# Mutations at the interface of a minibinder and a TIGR02444 family protein

Target, a TIGR02444 family protein from Alphaproteobacteria: MNDNDKPEPVSKSPFWRFSIKFYGVAGVAPACIELQDQAGVDVNVLFFLLWNATERRALNADDVTKVENAIRPWREMTVVPLRSMRRALKSPPSVMTPEAAEGFRTRIKSAELEAERLQQEALYGVATSGTLGHPSPSPDQAAQDSFNSYQGVIGPFPPGPLQTILSAFASFKA

Starting minibinder, 63 residues: MDLDDFSDEDLQRYLFFLIVWYYDGDEDKPIDLSKLNEKDKKGVLFLFKRNFPDKYDEFFKNQ

Co-folded model of the target and the binder:
Amino acid sequence: MNDNDKPEPVSKSPFWRFSIKFYGVAGVAPACIELQDQAGVDVNVLFFLLWNATERRALNADDVTKVENAIRPWREMTVVPLRSMRRALKSPPSVMTPEAAEGFRTRIKSAELEAERLQQEALYGVATSGTLGHPSPSPDQAAQDSFNSYQGVIGPFPPGPLQTILSAFASFKA
Amino acid sequence: MDLDDFSDEDLQRYLFFLIVWYYDGDEDKPIDLSKLNEKDKKGVLFLFKRNFPDKYDEFFKNQ
């Protein structure tokens, strides 16, 4: 396959690239799973806060609320229902052959991944289309302050995975 | 082997594969790599070992 055969243009957004590299850091994916499951964290929003923190930009509660309001309709329209359908398709009704159901489930997985990618591009557009955040003395302070703001908007995070993410971020950008 | 050995698109697919295994799989069952080509298998295993080292050891230690 050459570059001209790809089904989607390769994303060039710095946020998308940051998200992929950070998600690959040891311990980050399990911590994100816990934050999502226990606190309702949207991992793309979490990484958006960290990406802004790499530029010493902290988001306050009003900023996080704007970000959440902008992206929540997309997440609720696509990512959430596609995820639910993917999980339901593990136990198809008996009228469906297992092979046909799994084939369709594979297509739903692809759509879910594309919806996640589009969510990241939309978040990048939010950052570039207006003024978000304020200067911070350091990337680590920006990350801590932004995560405090996010907890103020959606509720407290479990401290273990929160600290794992902050520690990984401190090492990642150093 | 490190993250820079893979394209960003491939890393995204591999990370998604792991996340789906975690949420949709029974945690007691090994991640199923049988449908992946050799390149994708290497990438998924690289990320699996980094993020779920105890499960990696459990599933792949004696292979």
């Amino acid at each position: 396959m050459n570059d001209n055969d790809k089904p989607e243009p390769v994303s060039k957004s710095p946020f998308w690239r940051f998200s992929i590299k950070f998600y690959g850091v040891a311990g980050v994916a399990p911590a994100c799973i816990e934050l999502q499951d226990q606190a309702g964290v949207d991992v793309n929003v979490l990484f958006f806060l960290l990406w802004n923190a790499t530029e010493r930009r902290a988001l306050n509660a009003d900023d996080v609320t704007k970000v959440e309001n902008a992206i929540r309709p997309w997440r609720e329209m696509t990512v959430v229902p596609l995820r639910s359908m993917r999980r339901a398709l593990k136990s198809p009704p008996s009228v469906m052959t297992p092979e046909a159901a799994e084939g369709f489930r594979t297509r739903i997985k692809s759509a879910e991944l594309e919806a996640e990618r589009l969510q990241q591009e939309a978040l990048y557009g939010v950052a570039t289309s207006g003024t978000l955040g304020h200067p911070s003395p350091s990337p680590d302070q920006a990350a801590q302050d932004s995560f405090n703001s996010y907890q103020g908007v959606i509720g407290p995070f479990p401290p273990g995975p929160l600290q794992t993410i902050l520690s990984a971020f401190a090492s990642f950008k150093a | 082997m490190d993250l820079d050995d893979f394209s960003d698109e491939d890393l995204q697919r591999y990370l998604f594969f792991l996340i789906v295994w975690y949420y949709d799989g029974d945690e007691d069952k090994p991640i199923d790599l049988s449908k992946l080509n050799e390149k994708d298998k290497k990438g998924v295993l690289f990320l699996f070992k980094r993020n779920f080292p105890d499960k990696y050891d459990e599933f792949f230690k004696n292979q």

The site was mostly helical. The target offered nonpolar surface at Trp16, Ile20, Tyr23, Ile33 and Leu113, exposed backbone around the loop from Val25 to Gly27, and a basic cluster of Arg86, Arg87, Lys90, Arg105 and Lys109. The binder laid its first helix across the nonpolar surface toward that cluster, while its second helix met the loop.

All structures and outcomes here were computed, and none was measured in an experiment.

## Trial 1: L11F and Y23N

L11F with Y23N was predicted to weaken binding relative to the starting design. In the binder's first helix, Phe11 rested on target Ile20, as leucine had. Binder Tyr23 had lain against target Ile33 and hydrogen-bonded to Gln36 and Asp37, whereas asparagine hardly reached them. It may have been too short to find useful partners.

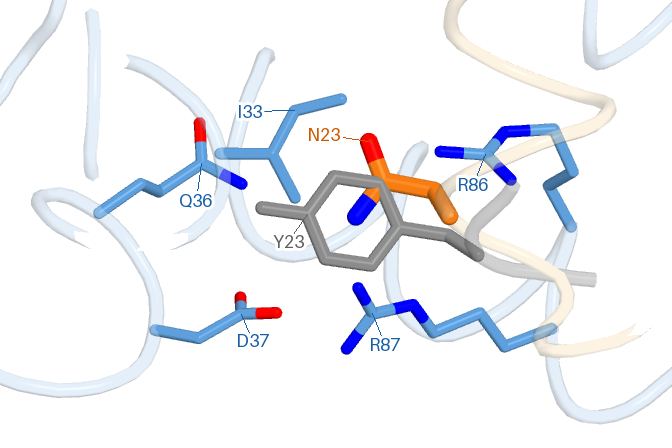
Y23N, with the old side chain gray, the new one orange, and target Ile33, Gln36, Asp37, Arg86 and Arg87 blue. Throughout, dashed lines are the polar contacts of just the one model drawn; a bond that most other predictions lack is treated as absent in the text.

## Trial 2: D8E, E9D and D24V

D8E, E9D and D24V, all in the first helix, gave a large predicted loss, and the variant could not be placed reliably. Binder Asp24 had formed salt bridges with target Arg86, Arg87 and Arg105, which valine cannot do. Since the other mutations conserved charge, losing this carboxylate was the likeliest cause.

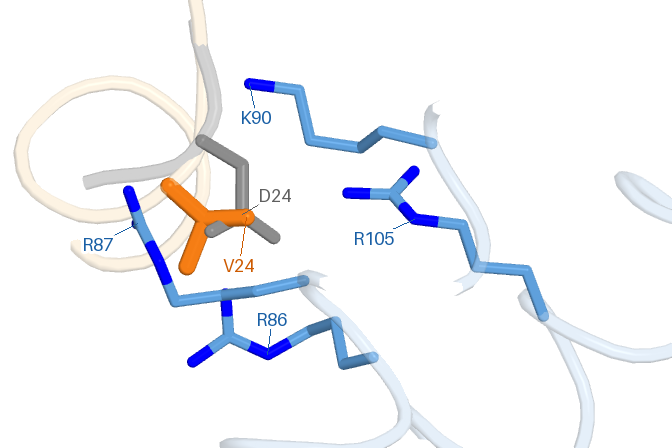
D24V laid onto the earlier design's pose, near target Arg86, Arg87, Lys90 and Arg105.

## Trial 3: F16I, Y23F and D24Q

The combination of F16I, Y23F and D24Q came out far behind in the prediction, with no dependable binding geometry. It removed the binder's Phe16 ring from target Lys109, Glu112 and Leu113, along with the hydroxyl of binder Tyr23 and the charge of binder Asp24. Any of these could have mattered.

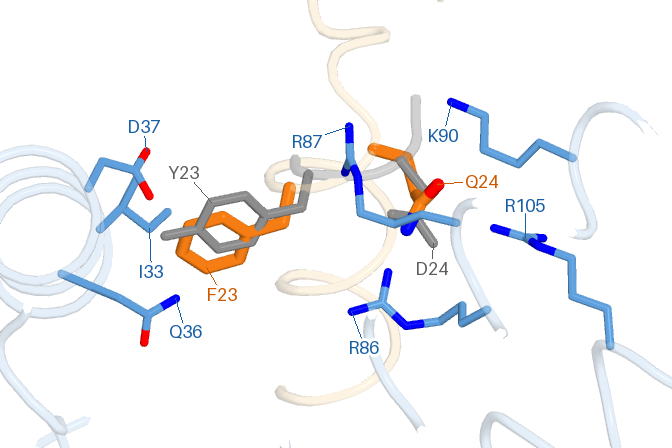
Y23F and D24Q superimposed on the earlier pose, with target Ile33, Gln36, Asp37, Arg86 and Arg87.

## Trial 4: D8N, E9D and D24K

D8N, E9D and D24K were predicted to be strongly deleterious. The variant's placement was uncertain, but lysine at binder position 24 would have brought positive charge to the target's basic cluster, suggesting repulsion. D8N also removed the charge that had paired with target Arg17.

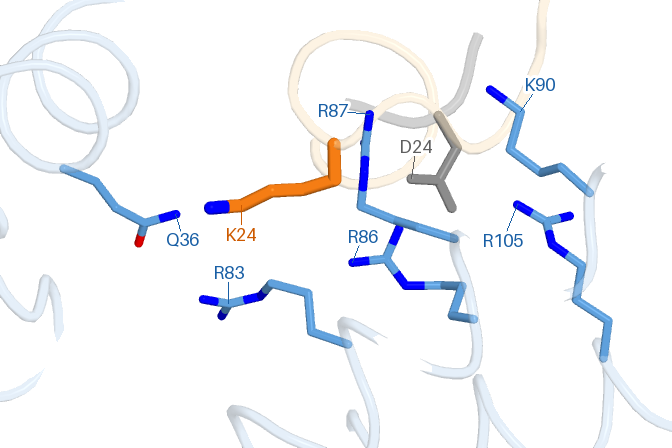
D24K laid onto the earlier pose, among target Arg83, Arg86, Arg87, Lys90 and Arg105.

## Trial 5: F16K and F52M

With F16K and F52M, the design was far inferior by the score, and no trustworthy complex emerged. Binder Phe16 had covered target Leu113 and its neighbors, while binder Phe52, in the loop after the second helix, had leaned on target Pro30. Flexible chains may have been poor substitutes for these flat rings.

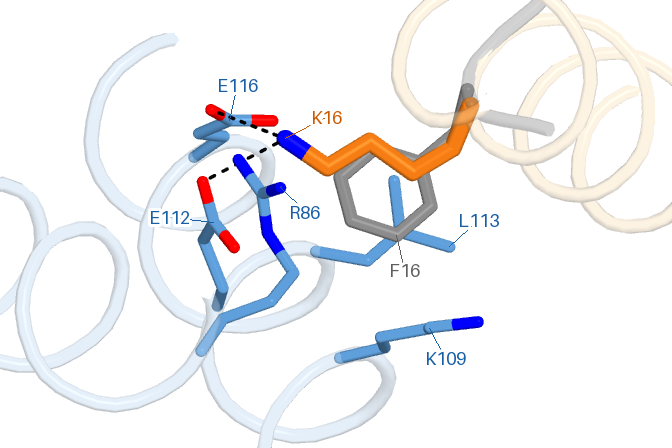
F16K beside target Arg86, Lys109, Glu112, Leu113 and Glu116.

## Trial 6: D4E and E9F

D4E and E9F brought a predicted loss. Asp4, in the binder's opening loop, had formed a salt bridge with target Lys21. Glutamate kept the charge but held no lasting contact, so even a conservative mutation could accompany a broken ion pair. Binder Phe9 found no steady partner either, and new packing of binder Leu11 on target Lys21 did not compensate.

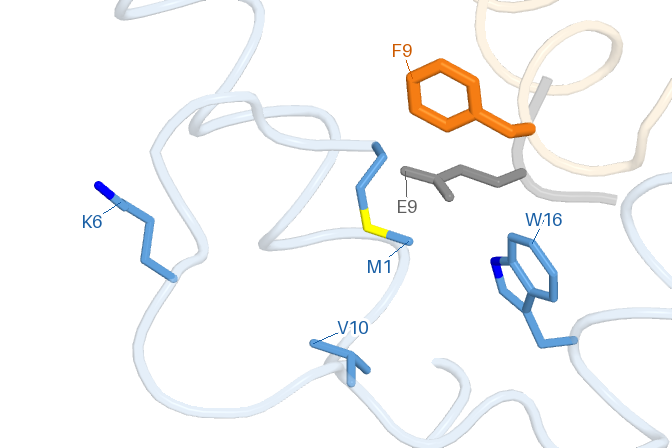
E9F with target Met1, Lys6, Val10 and Trp16.

## Trial 7: L11M, F16M and Y22F

L11M, F16M and Y22F were predicted to weaken binding greatly. The original first-helix residues had touched target Ile20, Leu113 and Ile33, respectively, but the new contacts could not be assigned with confidence. All the replacements were hydrophobic, which suggested that nonpolar character alone was insufficient.

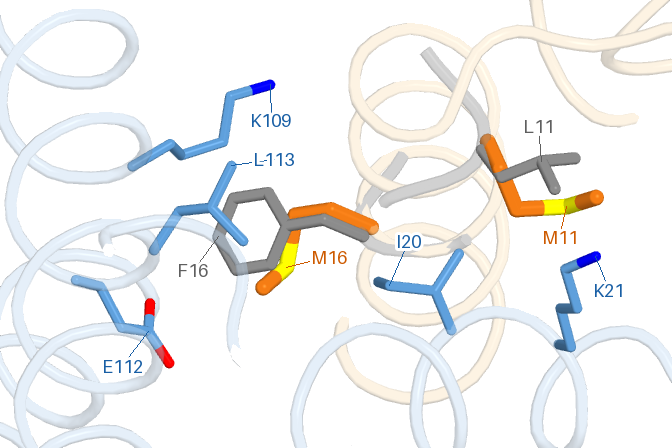
F16M and L11M near target Ile20, Lys21, Lys109, Glu112 and Leu113.

## Trial 8: L3Y and R13K

The pair L3Y and R13K came out behind in the prediction. Binder Leu3 had sat against target Lys21 and Gly24, whereas tyrosine covered target Gly24 and Val25 and hydrogen-bonded to the Gly24 backbone. Binder Arg13 had only grazed target Leu113, and lysine made no persistent contact. These contacts did not readily explain the loss.

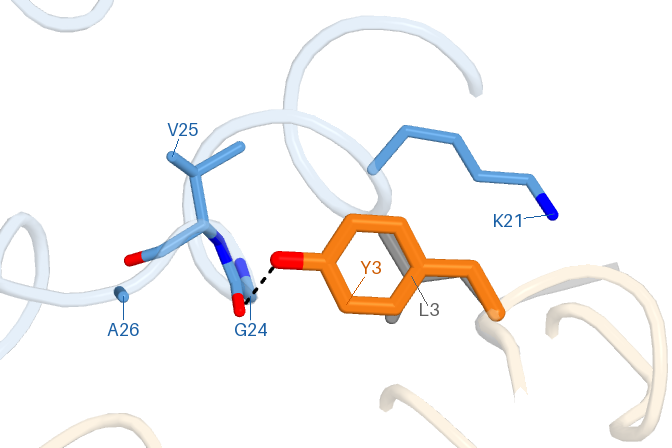
L3Y beside target Lys21, Gly24, Val25 and Ala26.

## Trial 9: V20E and Y23I

V20E with Y23I was inferior by the score, leaving the starting design still the running best. Binder Val20 had packed against target Arg86 and Lys109, and glutamate formed salt bridges with both, plus Lys90 and Arg105. However, binder Asp24 lost its bridge to target Arg105, and binder Ile23 retained only packing on target Ile33. The acids may have competed for partners, or the lost hydrogen bonds may have outweighed the new ion pairs.

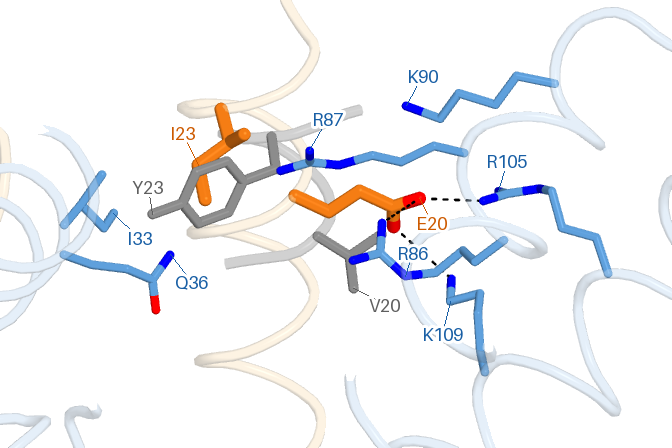
Y23I and V20E with target Ile33, Arg86, Lys90, Arg105 and Lys109.

## Trial 10: D8Y and N51Q

D8Y and N51Q were predicted to strengthen binding, and both entered the running best. Binder Tyr8 gave up aspartate's salt bridge with target Arg17 but spread over target Trp16, Arg17, Ile20 and Lys21.

In the second helix, binder Asn51 had hydrogen-bonded to the backbone of target Gly27. Glutamine, longer by a methylene, reached the backbone of target Tyr23, Gly24, Val25, Gly27, Val28 and Ala29. An amide suits such a site because it both donates and accepts hydrogen bonds. Nearby, binder Phe52 shifted from target Pro30 to Ile33. Both mutations looked plausible, but their contributions were not separated.

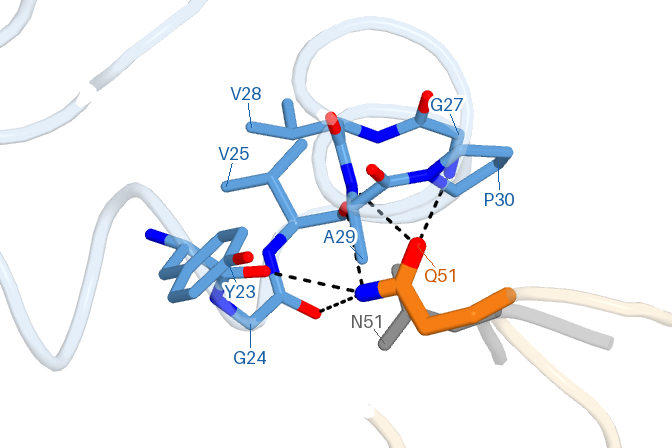
N51Q with target Tyr23, Gly24, Val25, Gly27, Val28, Ala29 and Pro30.

## Trial 11: Y22F and Q51F

Y22F and Q51F produced a large predicted loss against the new running best. Binder Phe22 still touched target Ile33. Binder Phe51 lay against target Tyr23, Gly24 and Ala29 but made none of glutamine's hydrogen bonds, probably leaving backbone groups without polar partners.

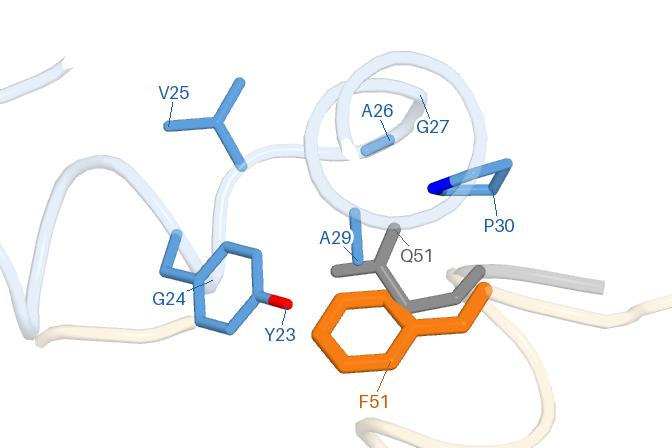
Q51F beside target Tyr23, Gly24, Gly27, Ala29 and Pro30.

## Trial 12: F16L and F52L

F16L with F52L fell far behind in the prediction and yielded no reliable arrangement. In the running best, binder Phe16 met target Lys109, Glu112 and Leu113, and binder Phe52 met target Ile33. Leucine preserved hydrophobicity but perhaps lacked the breadth to cover these surfaces.

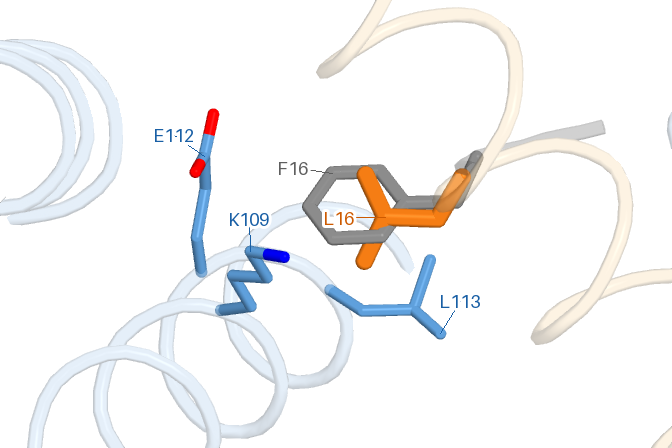
F16L near target Lys109, Glu112 and Leu113.

## Trial 13: Y8F and F16I

Y8F and F16I were predicted to be highly deleterious, and the binder's position was left unresolved. Y8F kept the ring that had covered target Trp16 and Ile20, while F16I removed the one beside target Leu113. Every variant replacing binder Phe16 had fared very poorly, making it the stronger suspect, though a role for the Tyr8 hydroxyl was not excluded.

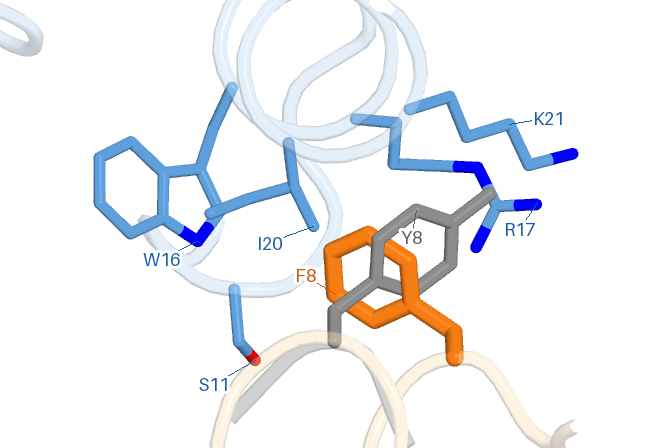
Y8F with target Ser11, Trp16, Arg17, Ile20 and Lys21.

## Trial 14: L3V and L47K

L3V and L47K made the design far inferior by the score, with no credible docking geometry. Binder Leu3 had contacted target Gly24, which binder Leu47 in the second helix only brushed. Such sparse contacts did not explain the result, although a charge at position 47 might have disturbed the binder's own fold.

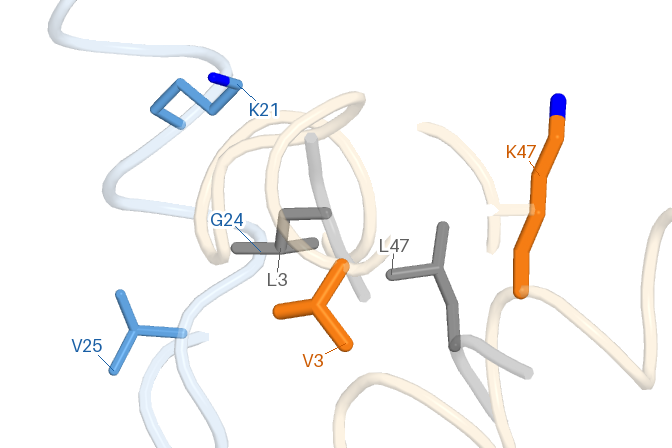
L3V and L47K laid onto the earlier pose, near target Lys21, Gly24 and Val25.

## Trial 15: Y22F and L47T

Y22F with L47T was predicted to weaken binding sharply. Neither new residue held a stable target contact, so the packing of binder Tyr22 on target Ile33 was gone. Binder Tyr23 also lost its hydrogen bond to target Gln36 and gained contact with Pro30, while binder Leu3 left target Gly24. These scattered changes suggested a shift across the interface.

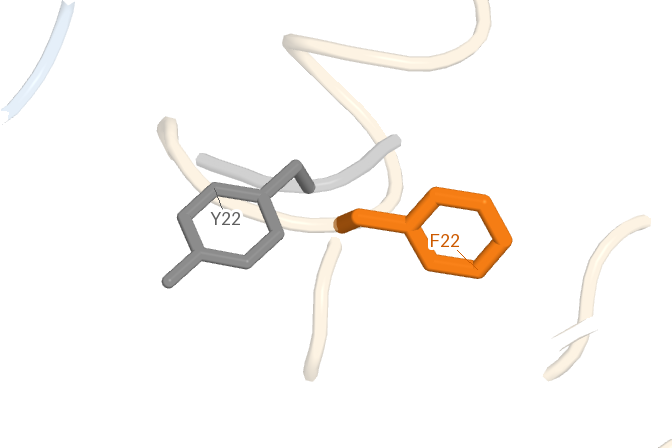
Y22F with the old binder laid onto the new pose and no target residue close enough to draw.

## Trial 16: V20T, Y22K and Y23Q

V20T, Y22K and Y23Q gave a predicted gain and were all kept. Binder Thr20, similar in shape to valine, retained packing on target Arg86 and added a hydrogen bond to Lys109. Binder Lys22 lay on target Ile33, as tyrosine had. Binder Gln23 exchanged tyrosine's contacts, including those to target Gln36 and Asp37, for a hydrogen bond to target Arg86. Neutral polar groups may have suited the edge of the basic cluster, but no single mutation could be credited.

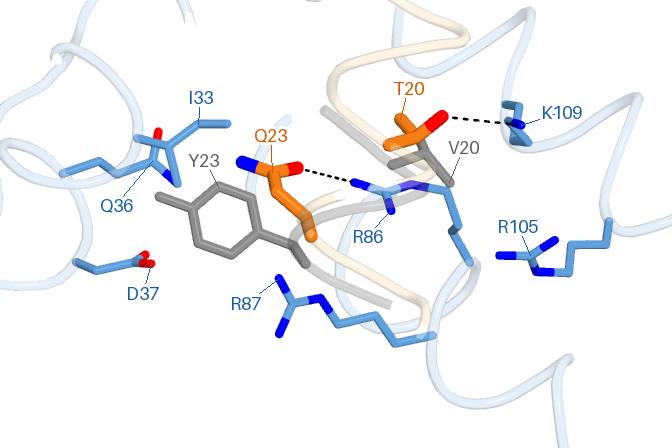
Y23Q and V20T with target Ile33, Gln36, Asp37, Arg86 and Lys109.

## The final design and what the predictions favored

The overall best came from trial 16 and carried D8Y, V20T, Y22K, Y23Q and N51Q. It was far superior to the start by the score, and its interface was predicted with confidence.

Final sequence: MDLDDFSYEDLQRYLFFLITWKQDGDEDKPIDLSKLNEKDKKGVLFLFKRQFPDKYDEFFKNQ

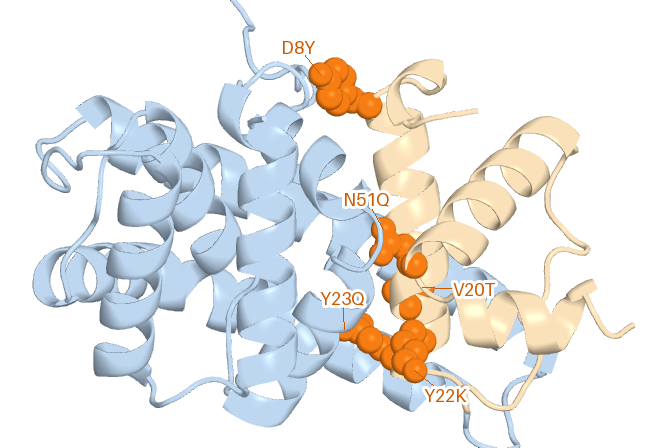
The final complex, with the target pale blue, the binder pale orange, and side chains that differ from the start as orange spheres.

Because mutations always came in groups, the preferences at individual positions remained inferences. Along the binder's first helix, the predictions favored broad aromatic side chains: Tyr8 over target Trp16 and Ile20, and Phe16 against target Leu113. At the target's basic cluster, they favored an acidic Asp24 on the binder, accompanied by neutral, polar Thr20 and Gln23, with binder Lys22 resting on target Ile33. At the target's loop, they favored the amide of binder Gln51 for backbone hydrogen bonds, with binder Phe52 retained beside target Pro30.

The predictions disfavored variants that replaced binder Phe16 with a nonaromatic residue, removed or reversed the charge of Asp24, put phenylalanine at position 22 or 51, or made Leu47 polar. Extra salt bridges or hydrogen bonds were not enough on their own to secure a predicted gain.